Engineer: A nanobody must pay for stripping water from a protein surface with well-matched hydrogen bonds and packing. How can it do that on the flagellar brake protein YcgR from Thauera aminoaromatica?

The target is: MAELSTPSPASPAPLDGGRGDELEKFTLRGARQILQLLQDLITHRGLITAHTGGGHSFMTAVLKVDEERGRVVLDPSPDPQANRRALAAPRLTCVTQLDGIRIQFPLVGLGEGQDKGRPALFAPLPAEMLRLQRREFYRLQVPLAHELSCLLKAEDLARKPVEVSARVIDIGAGGVAVVVPTGAAEFVIGGTLPACRLALPDGEPIELDLEVRNLNRQTQRNGTEQLRVGLRFAALPRAADTRIQRYIFKTERALNAKARGGL

The starting nanobody is: DVQLVESGGGLVQAGGSLRLSCAASGFTFSSYAMYWGRQAPGKGREWVSGISSGGGSTAYASSVKGRFTISRDNAKNTLYLQMNNLKPEDTALYYCAKSDWESGEFPYWGQGTQVTVSS

Structure prediction before any mutation:
Amino acid sequence: MAELSTPSPASPAPLDGGRGDELEKFTLRGARQILQLLQDLITHRGLITAHTGGGHSFMTAVLKVDEERGRVVLDPSPDPQANRRALAAPRLTCVTQLDGIRIQFPLVGLGEGQDKGRPALFAPLPAEMLRLQRREFYRLQVPLAHELSCLLKAEDLARKPVEVSARVIDIGAGGVAVVVPTGAAEFVIGGTLPACRLALPDGEPIELDLEVRNLNRQTQRNGTEQLRVGLRFAALPRAADTRIQRYIFKTERALNAKARGGL
Amino acid sequence: DVQLVESGGGLVQAGGSLRLSCAASGFTFSSYAMYWGRQAPGKGREWVSGISSGGGSTAYASSVKGRFTISRDNAKNTLYLQMNNLKPEDTALYYCAKSDWESGEFPYWGQGTQVTVSS
């Protein structure tokens, strides 16, 4: 029998990113704070990406909080295999946004059952929730009409250079998230993509170096697979940073004006 | 069930070399990027290196770049780490890991193989 000396998966360290103590000030542990944040997600009908491990995730939502029993009630996946993976996982890592603020929380002890005669997933209330209310963690969701793209200079399976035009789905002060077809290039967390080109609407593309920070494989309902790639700006010249911040600010103002006009 | 079993560690003098192996089972190895991490005594897990699912892209921590080489053999479901010019600060328990989380979590890693570098 192999000896078990590995670290606990309950508190894995990030690769190169922030330390756990740096995130402590964004961590909610008070029961009332947690209940209020969960209720806000319910009220705003926030969609949650639930990561089950093994590169798999599914979309869900908090349907209600059972305060008396100390449980959250989640919407099950229409895919029975996703539900089985979720129930087998030692924990479910839930990620969402509320008013542009990233929310992340673990659920452990997930079980299945019924809520008012409908299938549902249940878990104890999380002991903590991460609420990253901080300017550098903010990510603007890029409007589809802007058609923002980033030309990635990557490598294929044969270690040959390949250029991939990737649609930008969000952008912030520290990086972008993009989507590419699965297999378009080889990516690895920690990999550096030099001399990529970010196309903003207001001028020439910005040349910048990117570092892969996260990878998420997604299967669309039609069976098409794509890869969501989280990219950090490795070194960002001041002029490029200014243009990115201007784009974010201008777009936020336009979206806010549209929302006041009765989206 | 996902299993990762590391081997190839040992005691070596500074300047020496070791090659670590990680035997993988319980998942489609060729579909996943794979990683090496290490944990020195009294310290947290440190990322060392990563390789893409097909082997087309690799990455290294700055402390090991130029000295360590990650590789994989998808036909044998095996991950490798060639470690050259070893230094005492490379002394650690080395783990291979599988990561598929957007948040950078590593829910699957092996038991580790000990590497000890003497001066």

Analyst: All structures and binding effects here are computed estimates, untested by experiment. Edits refer to the binder, numbered sequentially rather than by an antibody scheme.

Engineer: Is Ser99Gln+Asp100Thr, in CDR3, favourable for binding?

Analyst: The start has no reliable pose, so its contacts are unknown. The prediction is neutral, with binding equally poor. This candidate also lacks a clear placement, and the start remains the parent sequence.

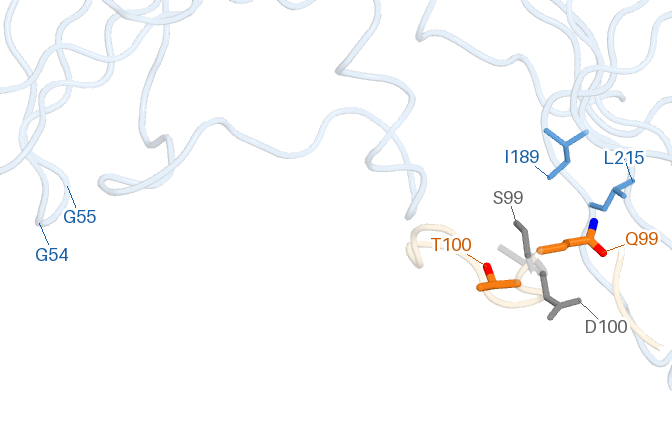
Ser99Gln+Asp100Thr with target Ile189 and Leu215, showing old side chains in gray, new ones in orange and target residues in blue. Only one of the repeated predictions is pictured each time, with dashes for its possible hydrogen bonds; the description keeps to bonds found in a majority of the models.

Engineer: Would Ser99Gln+Pro107Asp, in the same unplaced loop, be a step backward?

Analyst: No, a predicted step forward, and it becomes the parent sequence. Its pose is still uncertain, so contacts cannot explain the gain.

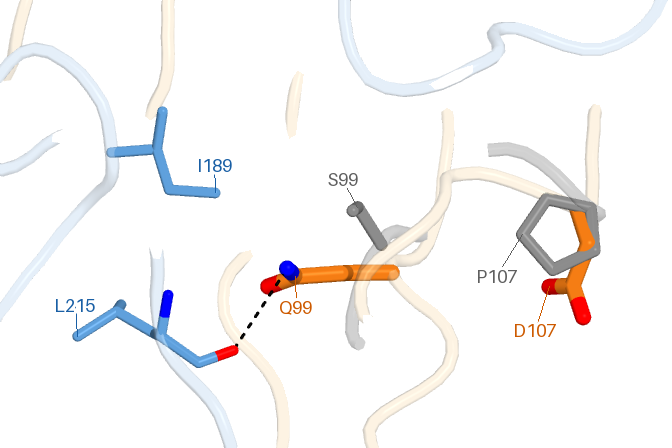
Ser99Gln+Pro107Asp with target Ile189 and Leu215.

Engineer: Does Ile51Tyr+Gly56Gln, at CDR2 positions with no known partners, leave binding increased, decreased or unchanged?

Analyst: Decreased, by prediction. No dependable pose emerges to show why the larger side chains fare worse.

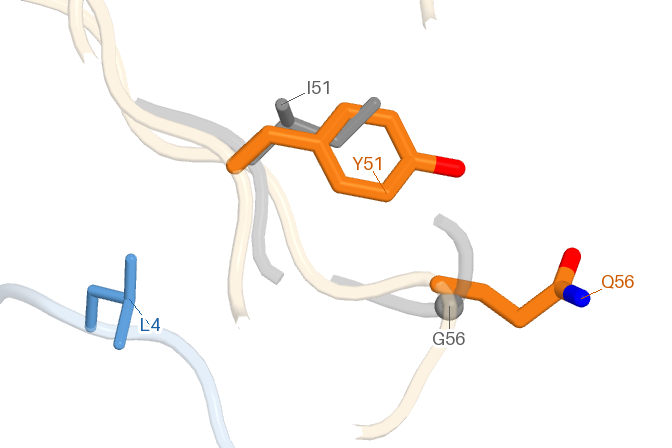
Ile51Tyr+Gly56Gln with target Leu4.

Engineer: Is Asp100Tyr+Asp107Pro, replacing two unplaced CDR3 acids, an upgrade or a downgrade?

Analyst: Neither; a predicted sideways move, which is not kept. Binder Tyr100 only grazes target Leu215 and Pro107 finds no stable partner, probably too little to matter.

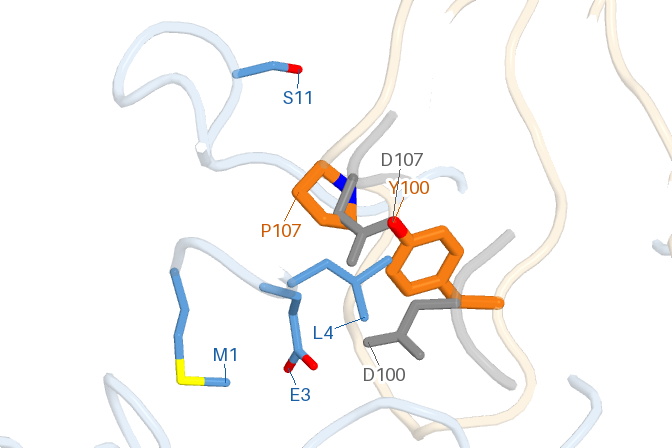
Asp100Tyr+Asp107Pro with target Glu3, Leu4 and Ser11.

Engineer: Is Ala59Gly+Asp107Pro favourable? Neither the CDR2 alanine nor the aspartate has defined contacts.

Analyst: It is predicted to be neutral, so the parent sequence stays. Binder Gly59 brushes target Ile189, Gly190 and Gly191, while Pro107 rests against target Ser11 and Gly54, with no apparent benefit.

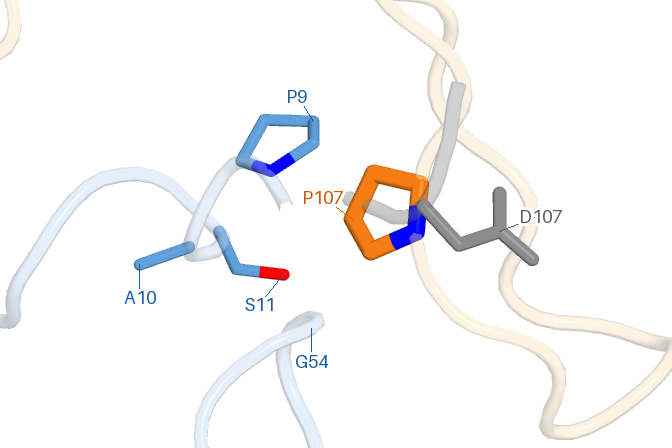
Asp107Pro with target Ser11 and Gly54.

Engineer: Would Ser53His+Trp101Tyr+Glu105Thr, at unplaced positions in CDR2 and CDR3, set the binder back?

Analyst: No, it is a large predicted advance and the new parent sequence. Binder Tyr101 lies against target Leu215, Arg217 and Leu227, while its backbone hydrogen-bonds to target Asn216 and the Arg217 backbone. His53 hydrogen-bonds to target Glu186, and Thr105 skims target Ile189. The tyrosine plausibly anchors CDR3 along a target strand, but no edit can be credited alone.

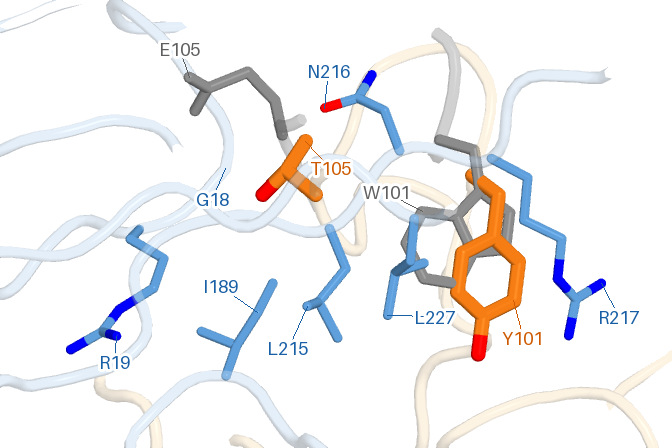
Trp101Tyr+Glu105Thr with target Ile189, Leu215, Asn216, Arg217 and Leu227.

Engineer: Classify Ser52Tyr+Tyr101Met. It replaces that tyrosine and a CDR2 serine that touches and hydrogen-bonds to target Glu186.

Analyst: Predicted binding is greatly decreased, and the pose becomes unreliable. A ring may not fit where the serine sits, and flexible methionine may substitute poorly for a flat aromatic face.

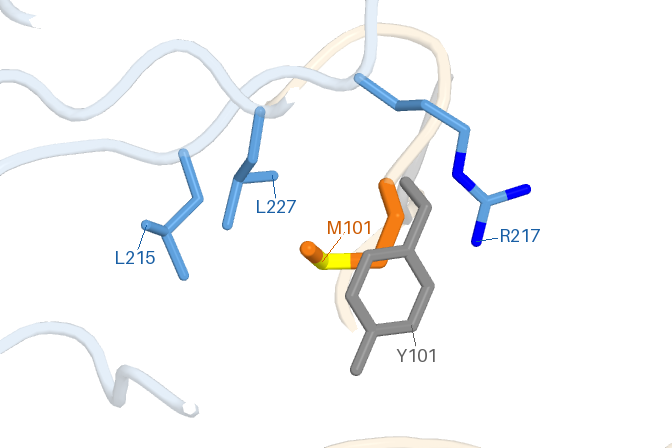
Tyr101Met with target Leu215, Arg217 and Leu227.

Engineer: Is Gly56Ser+Tyr101Gln+Gly104Asn an upgrade or a downgrade? Binder Gly56 hydrogen-bonds through its backbone to target Glu186, and Gly104 to the backbone of target Leu215.

Analyst: A large predicted downgrade, with no trustworthy pose. Polar glutamine probably suits the target leucines poorly, and either glycine may permit a backbone shape that other residues resist.

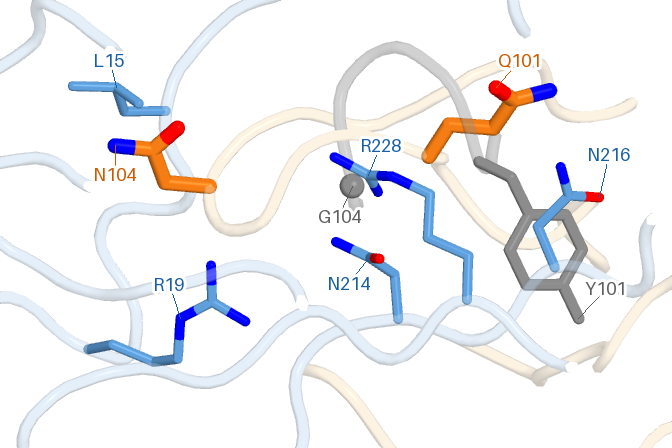
Tyr101Gln+Gly104Asn with target Asn214, Asn216 and Arg228.

Engineer: Is His53Ser+Ala59Thr+Asp107Pro favourable? Binder His53 bonds to target Glu186, Ala59 sits against target Gly190, and Asp107 has no lasting contact.

Analyst: Yes, slightly favourable in the prediction, and it becomes the parent sequence. In a shifted pose, Thr59 meets target Gly190 and Gly191 and hydrogen-bonds to the Gly190 backbone. That may offset Ser53 only grazing target Glu186. Pro107 remains unengaged.

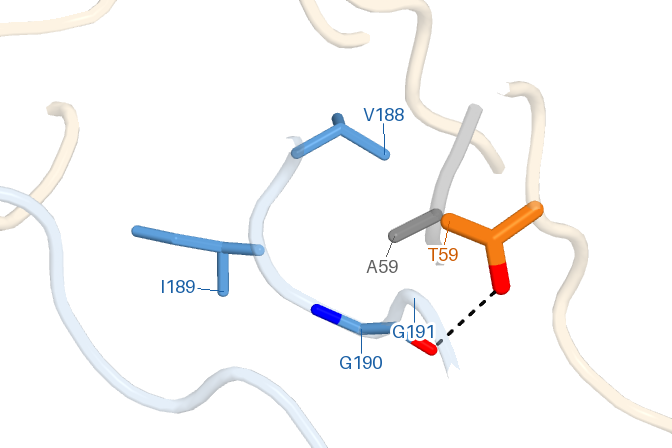
Ala59Thr with target Gly190 and Gly191.

Engineer: Would Thr59His, replacing that hydrogen-bonding threonine, be a step backward?

Analyst: Yes, modelled binding worsens. His59 contacts target Val188 and Gly191, but the bond to target Gly190 is gone. The pose shifts, and binder Ser52 loses target Glu186. The ring seems too bulky for this close approach.

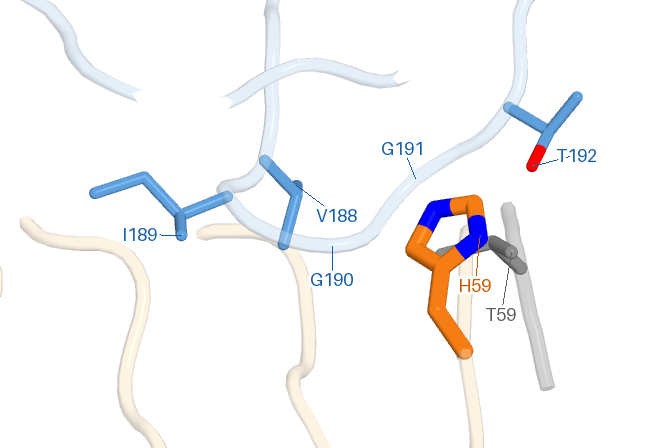
Thr59His with target Val188, Gly190 and Gly191.

Engineer: Classify Thr59Ala+Ser103Trp+Pro107Asp. It changes the same threonine, the unengaged proline and a CDR3 serine that brushes target Asn216.

Analyst: Expected binding is sharply decreased. Tryptophan might disrupt the seating of CDR3, but without a credible pose the cause is unresolved.

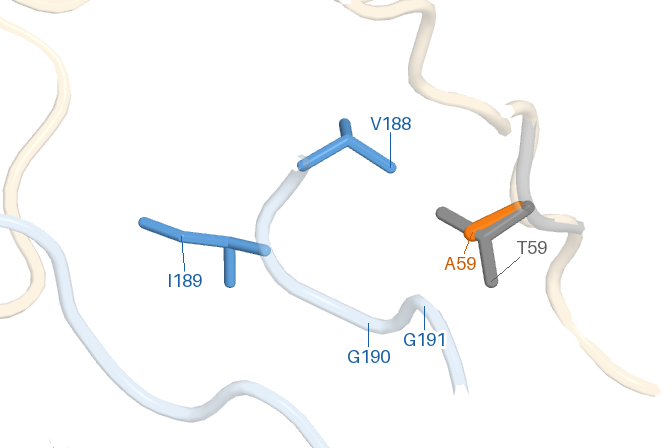
Thr59Ala with target Val188 through Gly191.

Engineer: Is Ser31Gln+Gly104Leu an upgrade or a downgrade? The backbone of CDR1 Ser31 bonds to target Arg217, and Gly104 pairs with target Leu215.

Analyst: A large computed downgrade. Gln31 keeps its bond, but Leu104 loses the pairing, instead bonding to target Arg19 and contacting target Leu23, Arg102 and Asn214. The binder moves, and CDR2 loses bonds to target Glu186. This suggests that the strand pairing leaves little room for a side chain.

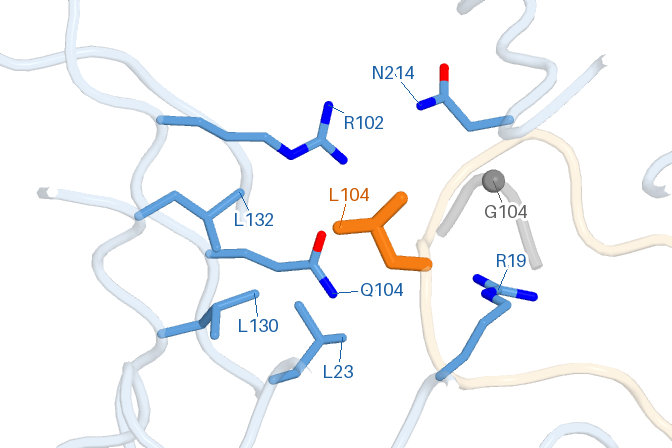
Gly104Leu with target Arg19, Leu23, Arg102 and Asn214.

Engineer: Is Thr59Ala+Glu102Leu favourable? The threonine bonds to target Gly190, and the backbone of CDR3 Glu102 to target Asn216.

Analyst: Yes, slightly, by prediction, making it the parent sequence. The pose adjusts, with Ala59 still against target Gly190 and Leu102 keeping the backbone bond. Shedding a charge may lower the cost of displacing water, though the edits are not separated.

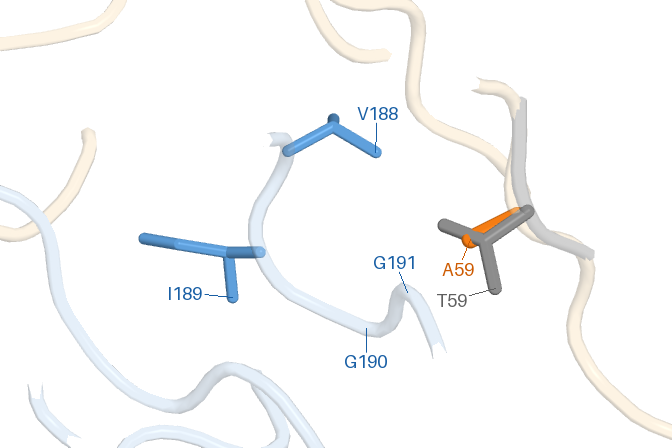
Thr59Ala with target Ile189, Gly190 and Gly191.

Engineer: Would Thr58Glu be a step backward? This CDR2 threonine lightly touches target Arg159 and Val188.

Analyst: Yes, predicted binding worsens greatly. Glu58 forms a salt bridge with target Arg159, but the binder shifts. Gln99 loses its packing against target Leu215, as does Tyr101 against target Asn216 and Leu227. The charge pair apparently cannot repay those losses.

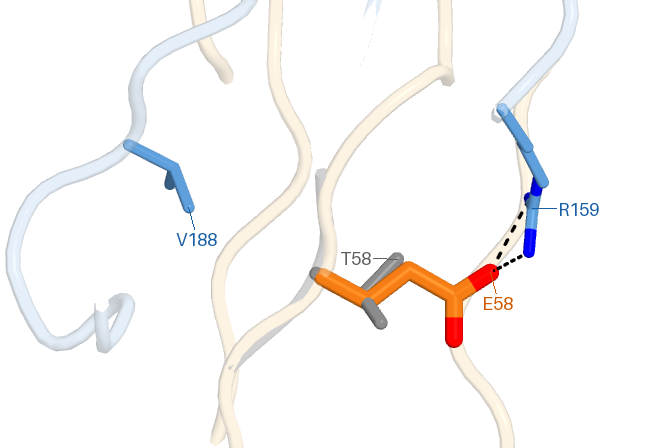
Thr58Glu with target Arg159 and Val188.

Engineer: Classify Gly50Thr+Leu102Glu. CDR2 Gly50 grazes target Val188, and Leu102 has its backbone bond to target Asn216.

Analyst: Modelled binding is greatly decreased. Thr50 presses against target Val188 and Ile189 and bonds to the latter's backbone, but Glu102 only skims target Asn216 and Arg217. Binder Ser31 and Ser52 also lose their bonds. Since an earlier parent sequence tolerates Glu102, bulk at position 50 is the likelier cause of the displacement.

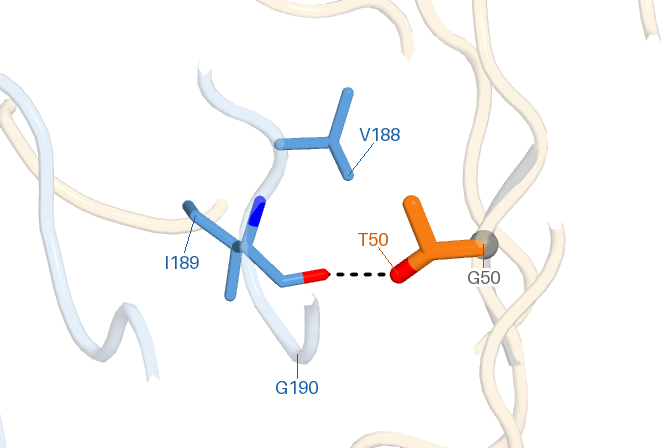
Gly50Thr with target Val188, Ile189 and Gly190.

Engineer: Is Thr58Glu+Ser103Met+Thr105Met an upgrade or a downgrade? The old residues make only glancing contacts: Thr58 with target Arg159 and Val188, Ser103 with target Asn216, and Thr105 with target Ile189.

Analyst: Neither; the prediction is a sideways move, and the parent sequence stands. In a shifted pose, Glu58 again pairs with target Arg159. Met103 meets target Ala10, Val95 and Arg102, and Met105 meets target Pro12 and Arg102. The methionines may together compensate for the glutamate.

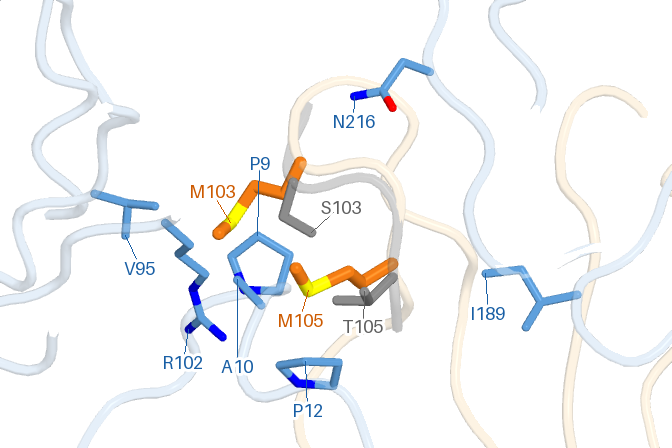
Ser103Met+Thr105Met with target Ala10, Pro12, Val95 and Arg102.

Engineer: Is Ser103Trp alone favourable, replacing that light touch on target Asn216?

Analyst: No, it is predicted to be unfavourable. Trp103 reaches target Leu23, Arg102, Gln104, Leu130 and Leu132, but the pose changes and binder Tyr101 loses its packing against target Asn216. The methionine candidate loses that too without a net penalty, so contacts do not fully explain this. A rigid ring may be harder to accommodate.

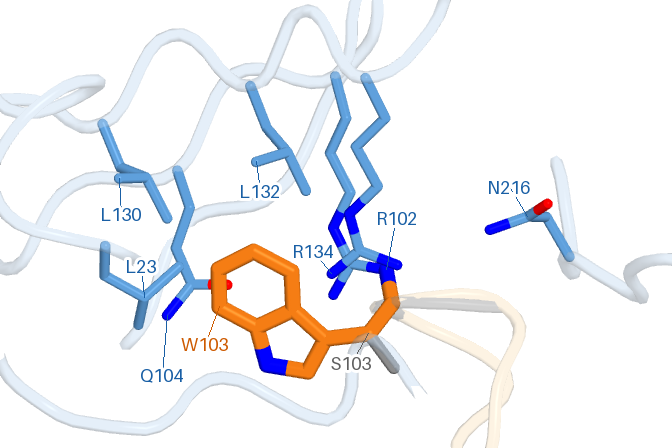
Ser103Trp with target Leu23, Arg102, Gln104, Leu130 and Leu132.

Engineer: Which candidate is best overall?

Analyst: The one carrying Ser99Gln+Trp101Tyr+Glu102Leu+Glu105Thr relative to the start. It has far better predicted binding and a confidently modelled interface.

Its sequence is: DVQLVESGGGLVQAGGSLRLSCAASGFTFSSYAMYWGRQAPGKGREWVSGISSGGGSTAYASSVKGRFTISRDNAKNTLYLQMNNLKPEDTALYYCAKQDYLSGTFPYWGQGTQVTVSS

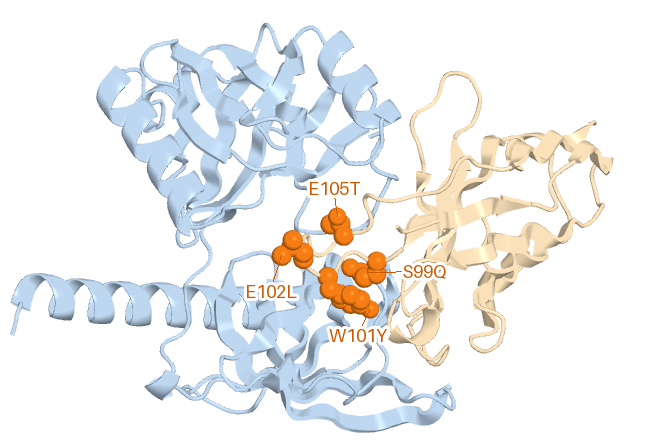
The whole complex, with the target pale blue, the binder pale orange and side chains that differ from the start as orange spheres.

Engineer: What does this target want from a binder?

Analyst: The predictions favour a CDR3 whose backbone, at positions 101, 102 and 104, hydrogen-bonds along target Leu215 to Arg217. Tyr101 and Gln99 supply packing there. Tyrosine at 101 and glycine at 104 appear preferred, although both change only alongside other edits.

In CDR2, they favour small residues around target Glu186, which takes hydrogen bonds from binder Ser52 and the backbones of Gly54 to Gly56. Alanine or threonine suits position 59. The binder's aromatic Tyr35, Trp47 and Phe106 cover target Val188 to Gly190, though no candidate varies them.

The predictions argue against histidine at 59, tryptophan at 103, glutamate at 58 on its own, and probably added bulk at 50, 52 or 104. New contacts tend not to help when they displace existing ones.